Changing an antibody Fv against a LuxR-family regulator

The target is a LuxR-family transcriptional regulator from the Pseudomonas syringae group, or possibly one domain of it: MNALQLAMPGTESARTESFEERFHERLRETGLTLSERETQVCLGLLAGHTAIEQAERLALKVNTVGSYQRRAAIKLGISGRHSLMRWMYASSESNYSPC

The starting antibody Fv has these heavy and light variable domains: VH: EVQLQQSGAELVRPGASVKLSCKASGYTFTKYLMHWVKQTPVHGLEWIGAIDPEDGIPVYNQKFKGKATLTADISSTTAYMELRSLTSEDSAVYFCISGNKSTHKDYWGQGTTLTVSS VL: DIVMTQSPSSLAVSAGEKVTLSCKSSQSLRLKNSKITYLAWYQQKPGLSPTLLIYWASKRASGVPDRFTGSGSGTDFTLTITSVQAEDLAVYYCKQDYQRPTFGGGTKLEIK

The predicted pose of the binder on its target:
Amino acid sequence: MNALQLAMPGTESARTESFEERFHERLRETGLTLSERETQVCLGLLAGHTAIEQAERLALKVNTVGSYQRRAAIKLGISGRHSLMRWMYASSESNYSPC
Amino acid sequence: EVQLQQSGAELVRPGASVKLSCKASGYTFTKYLMHWVKQTPVHGLEWIGAIDPEDGIPVYNQKFKGKATLTADISSTTAYMELRSLTSEDSAVYFCISGNKSTHKDYWGQGTTLTVSS
Amino acid sequence: DIVMTQSPSSLAVSAGEKVTLSCKSSQSLRLKNSKITYLAWYQQKPGLSPTLLIYWASKRASGVPDRFTGSGSGTDFTLTITSVQAEDLAVYYCKQDYQRPTFGGGTKLEIK
């Protein structure tokens, strides 16, 4: 069962929304920007590809994939696939803090 | 407005090298890969490779390894492709391409015609 | 590398007619657990650079008229133009960017 199906219960659109669509929407919502390589690596991570699989697909060295993962993690405030999924489905209410 | 301005047409002799340029403006140069594509009537569009301007790391189509060298200069927002040991098979139109994956837009340069002739 | 095969290589039609262009990939263009197919269609008018028409197999790029429709799944894809207009004279290419990008051979569309 993937996170998209769990995050949008009870709607037909939740069954058709891809993690790619949600990821790009979340970037727009937060105003955060990633490089093309950082985006590619995040999408592969969400898909469940290992760093070795991503390196083969993107024709990069494994440690270069790791570097893009770390750069993206810093920009988004995440630490891996699980926290990336939480970031994608976090509501603006959970991030709201009047100071 | 996003623009990719490519260098002008080149007429070169076999065995020489040529360095083609692609000047980017209207976006943050380091955000997107710069891709290069070869177009001929026989083979259509062929992907040569791409470079990430932020770290200078290129990736090549195996067919073009040893033929093409991709570089990028952040200070001038210009990407370069050097083609070495030219033959008549290198005669083509060459495009540079960049794009924003989040908005699903890409931008193509106008093309540079390379003619390799004795 | 993923081979992209387009057909027909060329065709000529009258304005207002419907056309269907074919593109076939040698393997799937989806990441694991993904609903997205990394297939794009490009239009190249005479003397100009290609422009993006369709991304993710079926999504129209910004500013593309709704007479252009991308469809297909698995390894078989189509671009449909429901009422061809004179300005649609072009070569149409499919491209995958699931991995190292590769293009189909193109389909030349002429308007009588």

The site is largely helical and rich in charge. The heavy chain faces the target's H24, E36, R37, Y68 and R71, along with A59 and L60. The light chain covers the target's acidic E20 and E21, a partly nonpolar patch around L43, A47 and H49, and the nearby E53 and R57.

Antibody residues are marked heavy or light and numbered sequentially along each chain; residues without a chain name belong to the target. Every structure and verdict here comes from computed predictions of the interface, with no affinity measured. Each design is compared with the parent sequence, meaning the best one so far, which stays in place unless a design improves on it.

1. What happens with light L31Y/I36H, which puts two polar rings into CDR-L1? Light L31 rests against L43, A47, H49 and R57, and light I36 against S18 and E20. The modelled interaction gets weaker. The tyrosine hydrogen-bonds to R57 but loses H49, and the histidine only grazes the target. Next door, light K32 gives up its packing on A47 and its backbone hydrogen bond to H49, while heavy S102 loses its bond to H24. The rings probably fit this surface less closely than the aliphatic side chains, at a cost the new bond does not repay.

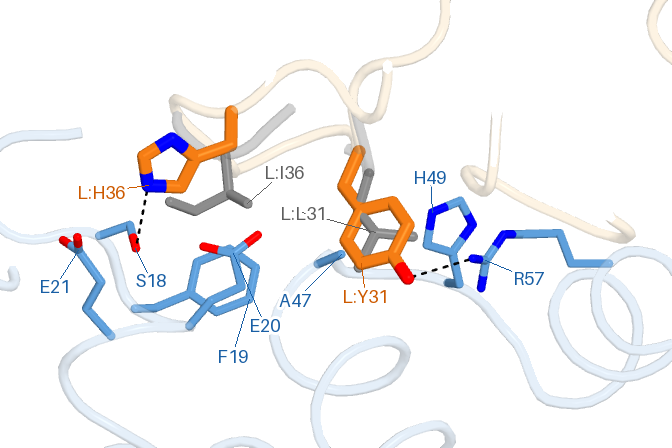
Light L31Y/I36H is shown near the target's E20, A47, H49 and R57, with old side chains gray, new ones orange and target residues blue. In every panel, a dashed line is a polar contact in that particular model; the text follows the consensus of the predictions, so the two can differ.

2. How does heavy K31N/D52W fare? Heavy K31 makes a backbone-to-backbone hydrogen bond with E36, and heavy D52 hydrogen-bonds to Y68. The pair is expected to hurt badly, and the model cannot place the antibody with confidence, so there are no new contacts to read. Asparagine could in principle keep a backbone bond, which casts more suspicion on the tryptophan: it adds bulk and removes a negative charge near R37 and R71.

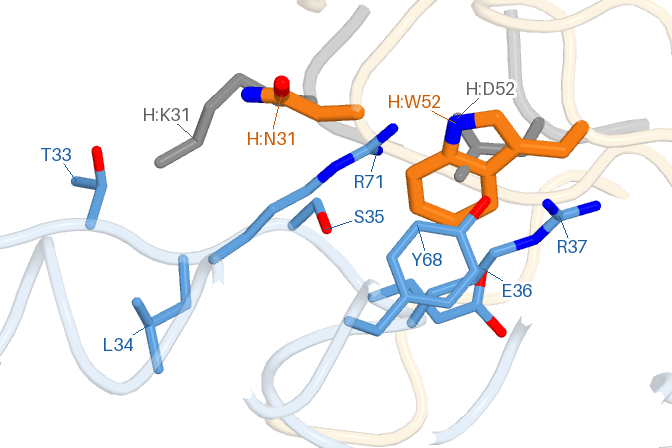
Heavy K31N/D52W is shown with the target's E36, R37, Y68 and R71.

3. Now take heavy L33R with light L31F: what should we expect? Heavy L33 lies against E36 and R37 and has a backbone hydrogen bond to E36, while light L31 occupies the patch around L43 and A47. The modelled interaction becomes much weaker, with no dependable binding arrangement. An arginine might pair with E36, but it would also bring bulk and positive charge up to R37. The phenylalanine may be an awkward shape for its patch, as the tyrosine may have been.

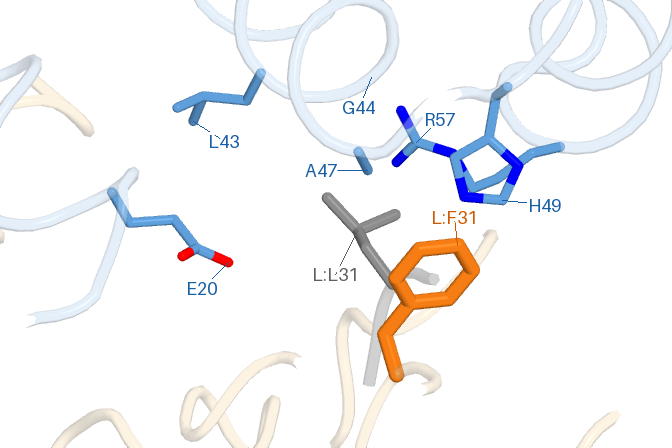
Light L31F, laid onto the earlier design's pose, is shown among the target's L43, A47, H49 and R57.

4. What about heavy L33K/S102Y? The leucine is again the one on E36 and R37, and heavy S102, in CDR-H3, hydrogen-bonds to H24. These changes are expected to hurt severely, leaving the position of the antibody uncertain. Lysine, like arginine, may sit poorly beside R37, and tyrosine needs far more room than serine. Either could account for the result.

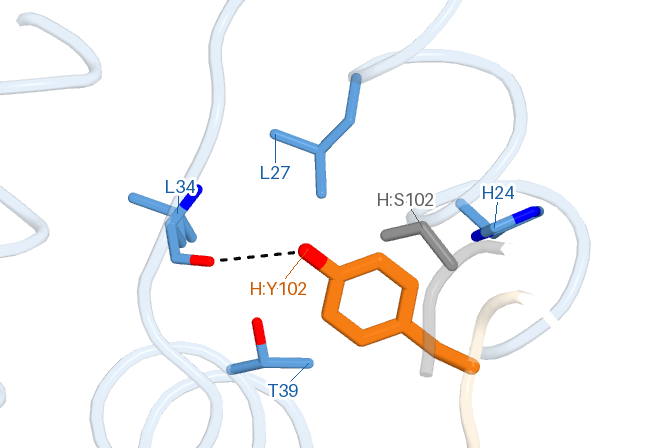
Heavy S102Y is shown beside the target's H24, L27, L34 and T39.

5. Where do heavy D52Y and light Y38W take the interface? Heavy D52 bonds to Y68, and light Y38 both lies against E20 and hydrogen-bonds to it. A far weaker interaction is predicted, and no reliable complex emerges. Both changes enlarge a side chain that already has a polar partner. Tryptophan lacks the hydroxyl that probably serves E20, and a ring at heavy 52 once more removes an acid from a basic neighborhood.

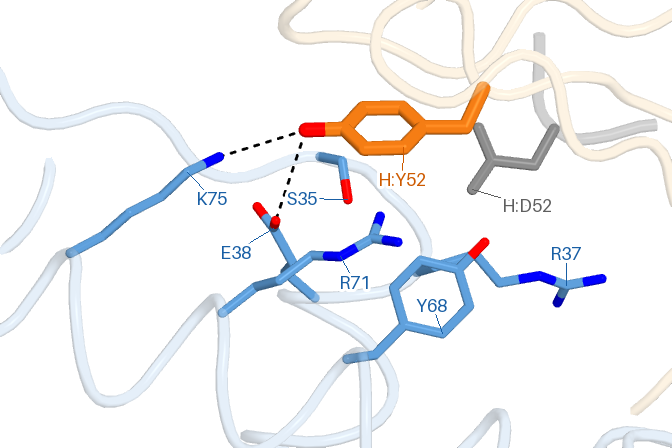
Heavy D52Y is shown with the target's R37, Y68, R71 and K75.

6. What is the effect of light I36H/R100Y? Light I36 touches S18 and E20, and light R100, in CDR-L3, leans on A59. The modelled interaction weakens sharply, and the docking becomes too uncertain to interpret. Histidine at light 36 has now appeared in two weaker designs, though never alone. The modest contact with A59 does little to explain what the arginine might contribute.

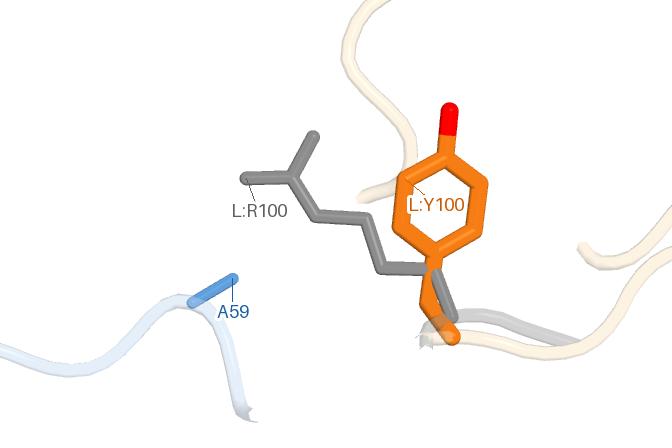
Light R100Y is laid onto the earlier design's pose next to the target's A59.

7. How does CDR-L1 respond to light K32Y/N33A? Light K32 lies along A47 and H49, makes a backbone hydrogen bond to H49 and forms a salt bridge with E53. Light N33 hydrogen-bonds to the backbone of A47. This design is expected to hurt a great deal, and the model settles on no trustworthy pose. Tyrosine cannot form the salt bridge and alanine has no polar side chain, so the loop plausibly loses its anchorage.

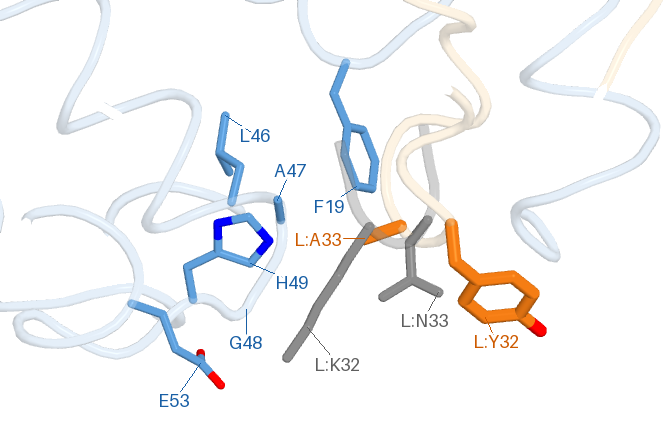
Light K32Y/N33A is shown against the target's A47, G48, H49 and E53.

8. What follows from heavy L33M with light Y98H? Heavy L33 contacts E36 and R37, while light Y98 rests on R57 and makes a backbone hydrogen bond to it. Again the modelled interaction is much weaker and the placement unreliable. Methionine is uncharged, so if heavy 33 is responsible for these losses, length may matter as well as charge. The smaller histidine ring could equally offer R57 a poorer surface.

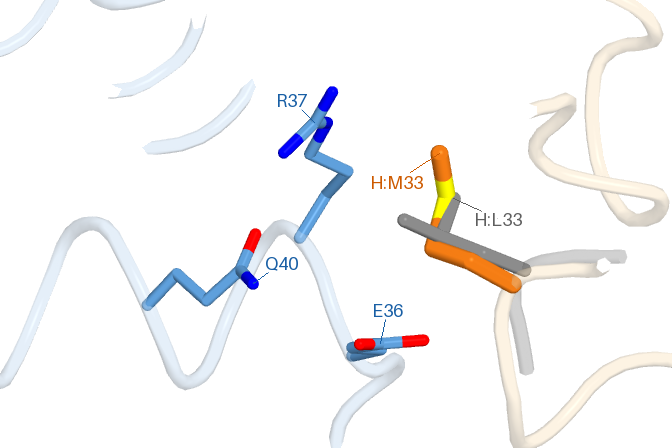
Heavy L33M is shown near the target's E36, R37 and Q40.

9. And heavy K31V/L33N, both in CDR-H1? Each old residue has a backbone hydrogen bond with E36, and the leucine also presses on E36 and R37. The pair is expected to help greatly, and this design becomes the parent sequence. Both backbone bonds survive. The valine adds packing on T33, and the asparagine stays on E36 but leaves R37, which now meets heavy D52 and forms a backbone hydrogen bond with heavy I57. Heavy D55 settles against Y68, although the bond from heavy D52 to Y68 and the salt bridge from light K59 to E21 are lost. A compact, polar residue at heavy 33 may let R37 engage CDR-H2, but the credit cannot be divided between the two changes.

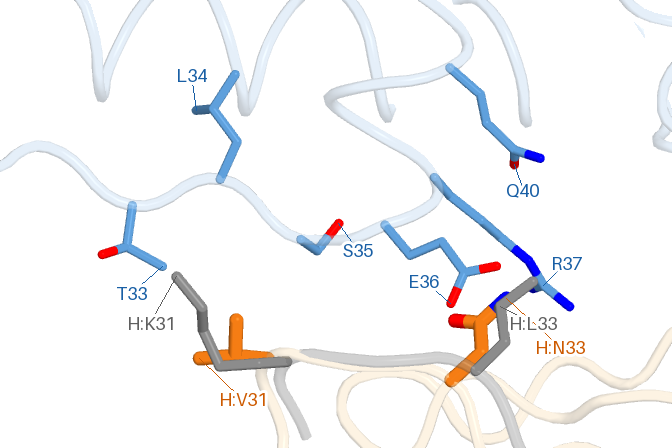
Heavy K31V/L33N is shown with the target's T33, S35, E36 and R37.

10. On this parent sequence, what does heavy A50V/S102E do? Heavy A50 just brushes R37, and heavy S102 touches and hydrogen-bonds to H24. The modelled interaction is essentially unchanged, so neither change is carried forward. The valine remains at the edge of R37, the glutamate makes only glancing contact with H24, and light K59 regains its salt bridge with E21. The serine's bond appears dispensable here, perhaps because the restored bridge offsets it.

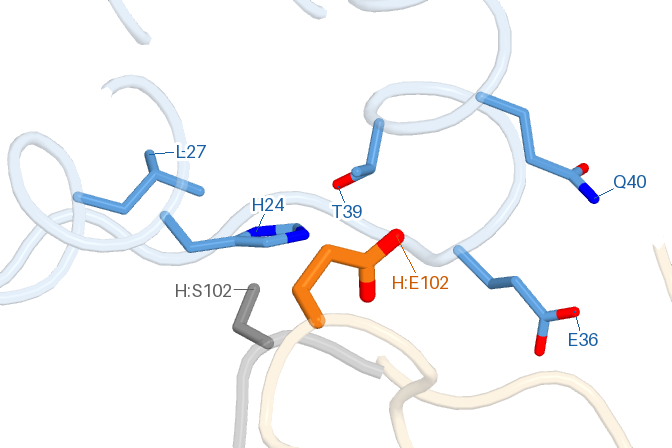
Heavy S102E is shown with the target's H24, L27, E36 and Q40.

11. What comes of heavy N33V/I57N? Heavy N33 sits on E36 with a backbone hydrogen bond to it, and heavy I57 has a backbone bond to R37. The modelled interaction gets much weaker. Both bonds persist, the valine restores packing on R37, and heavy D52 bonds to Y68 again. However, heavy D55 slips off Y68, heavy V59 leaves L60, and light K32 loses its backbone bond to H49. This partly resembles the starting arrangement, suggesting that small size at heavy 33 is not enough, though losing the isoleucine may also unsettle CDR-H2.

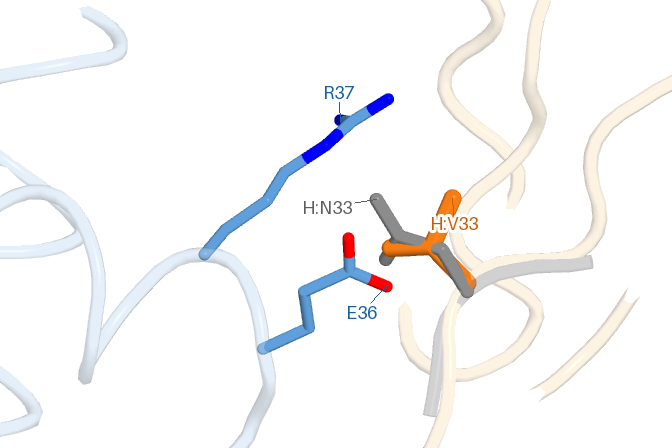
Heavy N33V is shown beside the target's E36 and R37.

12. What if heavy D52V is combined with light Y98F? In the parent sequence heavy D52 rests on R37 and forms a salt bridge with R71, and light Y98 has its packing and backbone bond with R57. This is expected to hurt heavily. The phenylalanine keeps the tyrosine's contacts, whereas the valine keeps R37 but loses the salt bridge. Heavy V59 also comes away from A59 and L60, and new contacts from heavy V31 to S35 and heavy N33 to E36 do not compensate. The missing acid is the likeliest cause, in keeping with the designs carrying tryptophan or tyrosine there.

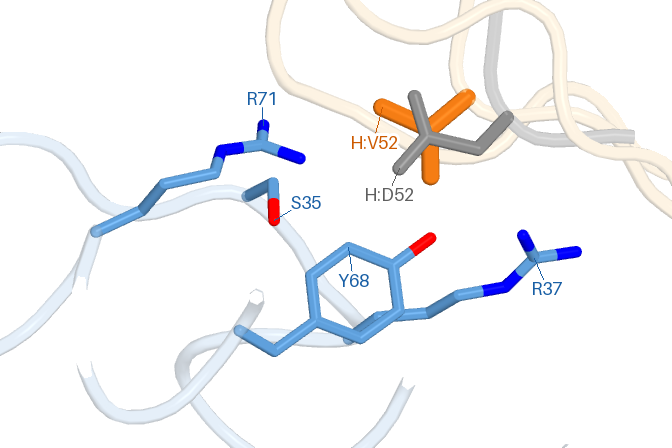
Heavy D52V is shown among the target's S35, R37, Y68 and R71.

13. How about heavy I51G with light S34T? Heavy I51 scarcely reaches R37, while light S34 lies against F19 and hydrogen-bonds to E20. The predicted interaction is far weaker, and no convincing pose is found. The contacts alone do not explain so large a loss. Glycine may remove internal support for CDR-H2, or threonine's extra methyl group may crowd F19.

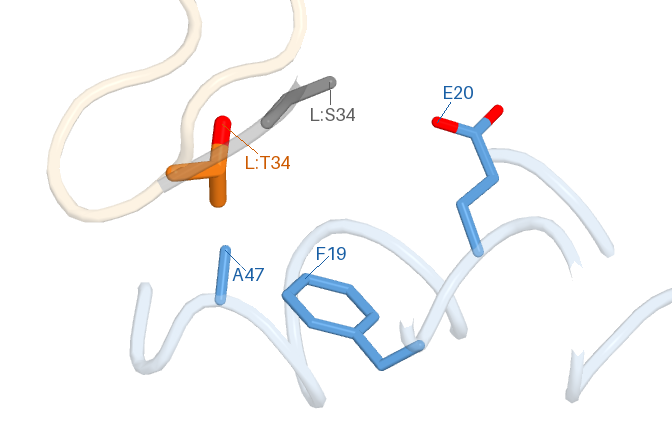
Light S34T is shown near the target's F19, E20 and A47.

14. What happens under heavy D55Y and light N33V? Heavy D55 packs against Y68, hydrogen-bonds to it and forms a salt bridge with R71, and light N33 bonds to the backbone of A47. These changes are expected to hurt substantially, with the complex left poorly defined. Tyrosine takes another acid away from R71, and valine, like alanine earlier, cannot make a side-chain hydrogen bond. Either loss is a plausible cause.

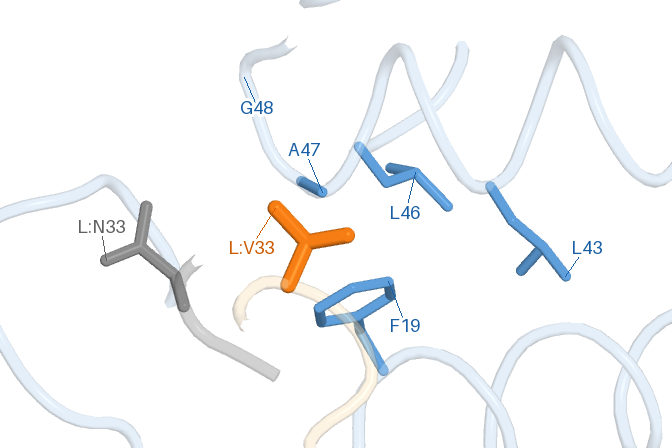
Light N33V, laid onto the earlier design's pose, is shown by the target's F19, L46, A47 and G48.

15. What does light K32R/D97Y bring? Light K32 engages A47, H49 and E53, while light D97 has no consistent contact with the target. The modelled interaction gets stronger, and both changes pass into the parent sequence. Arginine keeps the lysine's contacts, salt bridge included, and adds a hydrogen bond to the backbone of G48. Light L31 trades H49 for F19 and light I36 reaches E21, while heavy N33 loses its backbone bond to E36 and heavy V59 loses A59. Arginine's broader hydrogen-bonding head is the probable benefit, but the tyrosine, still without steady target contact, could act indirectly.

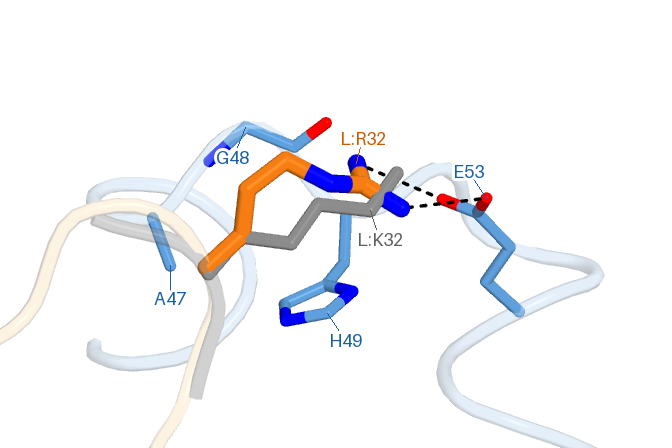
Light K32R is shown with the target's A47, G48, H49 and E53.

The best design overall carries heavy K31V/L33N and light K32R/D97Y. Its interface is confidently modelled, and its predicted interaction is much stronger than that of the starting Fv: VH: EVQLQQSGAELVRPGASVKLSCKASGYTFTVYNMHWVKQTPVHGLEWIGAIDPEDGIPVYNQKFKGKATLTADISSTTAYMELRSLTSEDSAVYFCISGNKSTHKDYWGQGTTLTVSS VL: DIVMTQSPSSLAVSAGEKVTLSCKSSQSLRLRNSKITYLAWYQQKPGLSPTLLIYWASKRASGVPDRFTGSGSGTDFTLTITSVQAEDLAVYYCKQYYQRPTFGGGTKLEIK

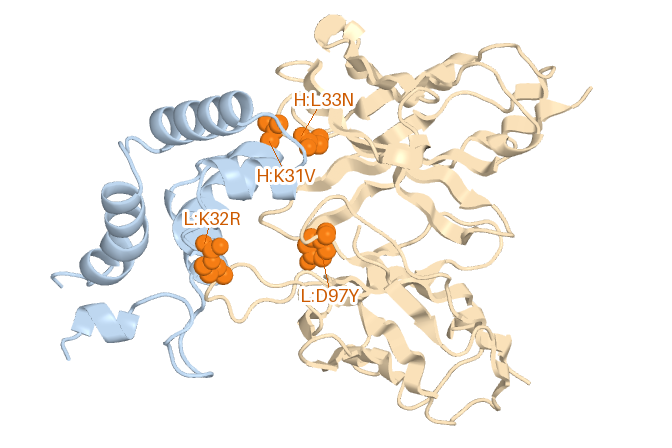
The whole final complex is shown with the target pale blue, the antibody pale orange and the side chains that differ from the start as orange spheres.

So what does this target want from a binder? Changes always came in pairs, so preferences at single positions remain inferences. On the heavy chain, the predictions favor valine at 31 against T33 together with a compact, polar asparagine at 33 against E36. They favor aspartates at heavy 52 and 55, facing R37, Y68 and R71, and the retention of isoleucine at heavy 51 and 57. Heavy 50 and 102 show some tolerance, accepting valine and glutamate together.

On the light chain, they favor aliphatic side chains at 31 and 36, and a positive residue at 32, preferably arginine, to reach E53 and the backbone of G48. The hydroxyls of light S34 and Y38 suit E20, light W56 covers E20, E21 and H24, and light Y98 supports R57. Light 33 seems best left as asparagine, although its bond to A47 is not among the final contacts.

The predictions argue against long or positive side chains at heavy 33, against removing the acids that face R71, and against putting larger aromatic rings in place of residues already in contact. They reward modest changes that keep the existing charge pairs and add a close contact nearby.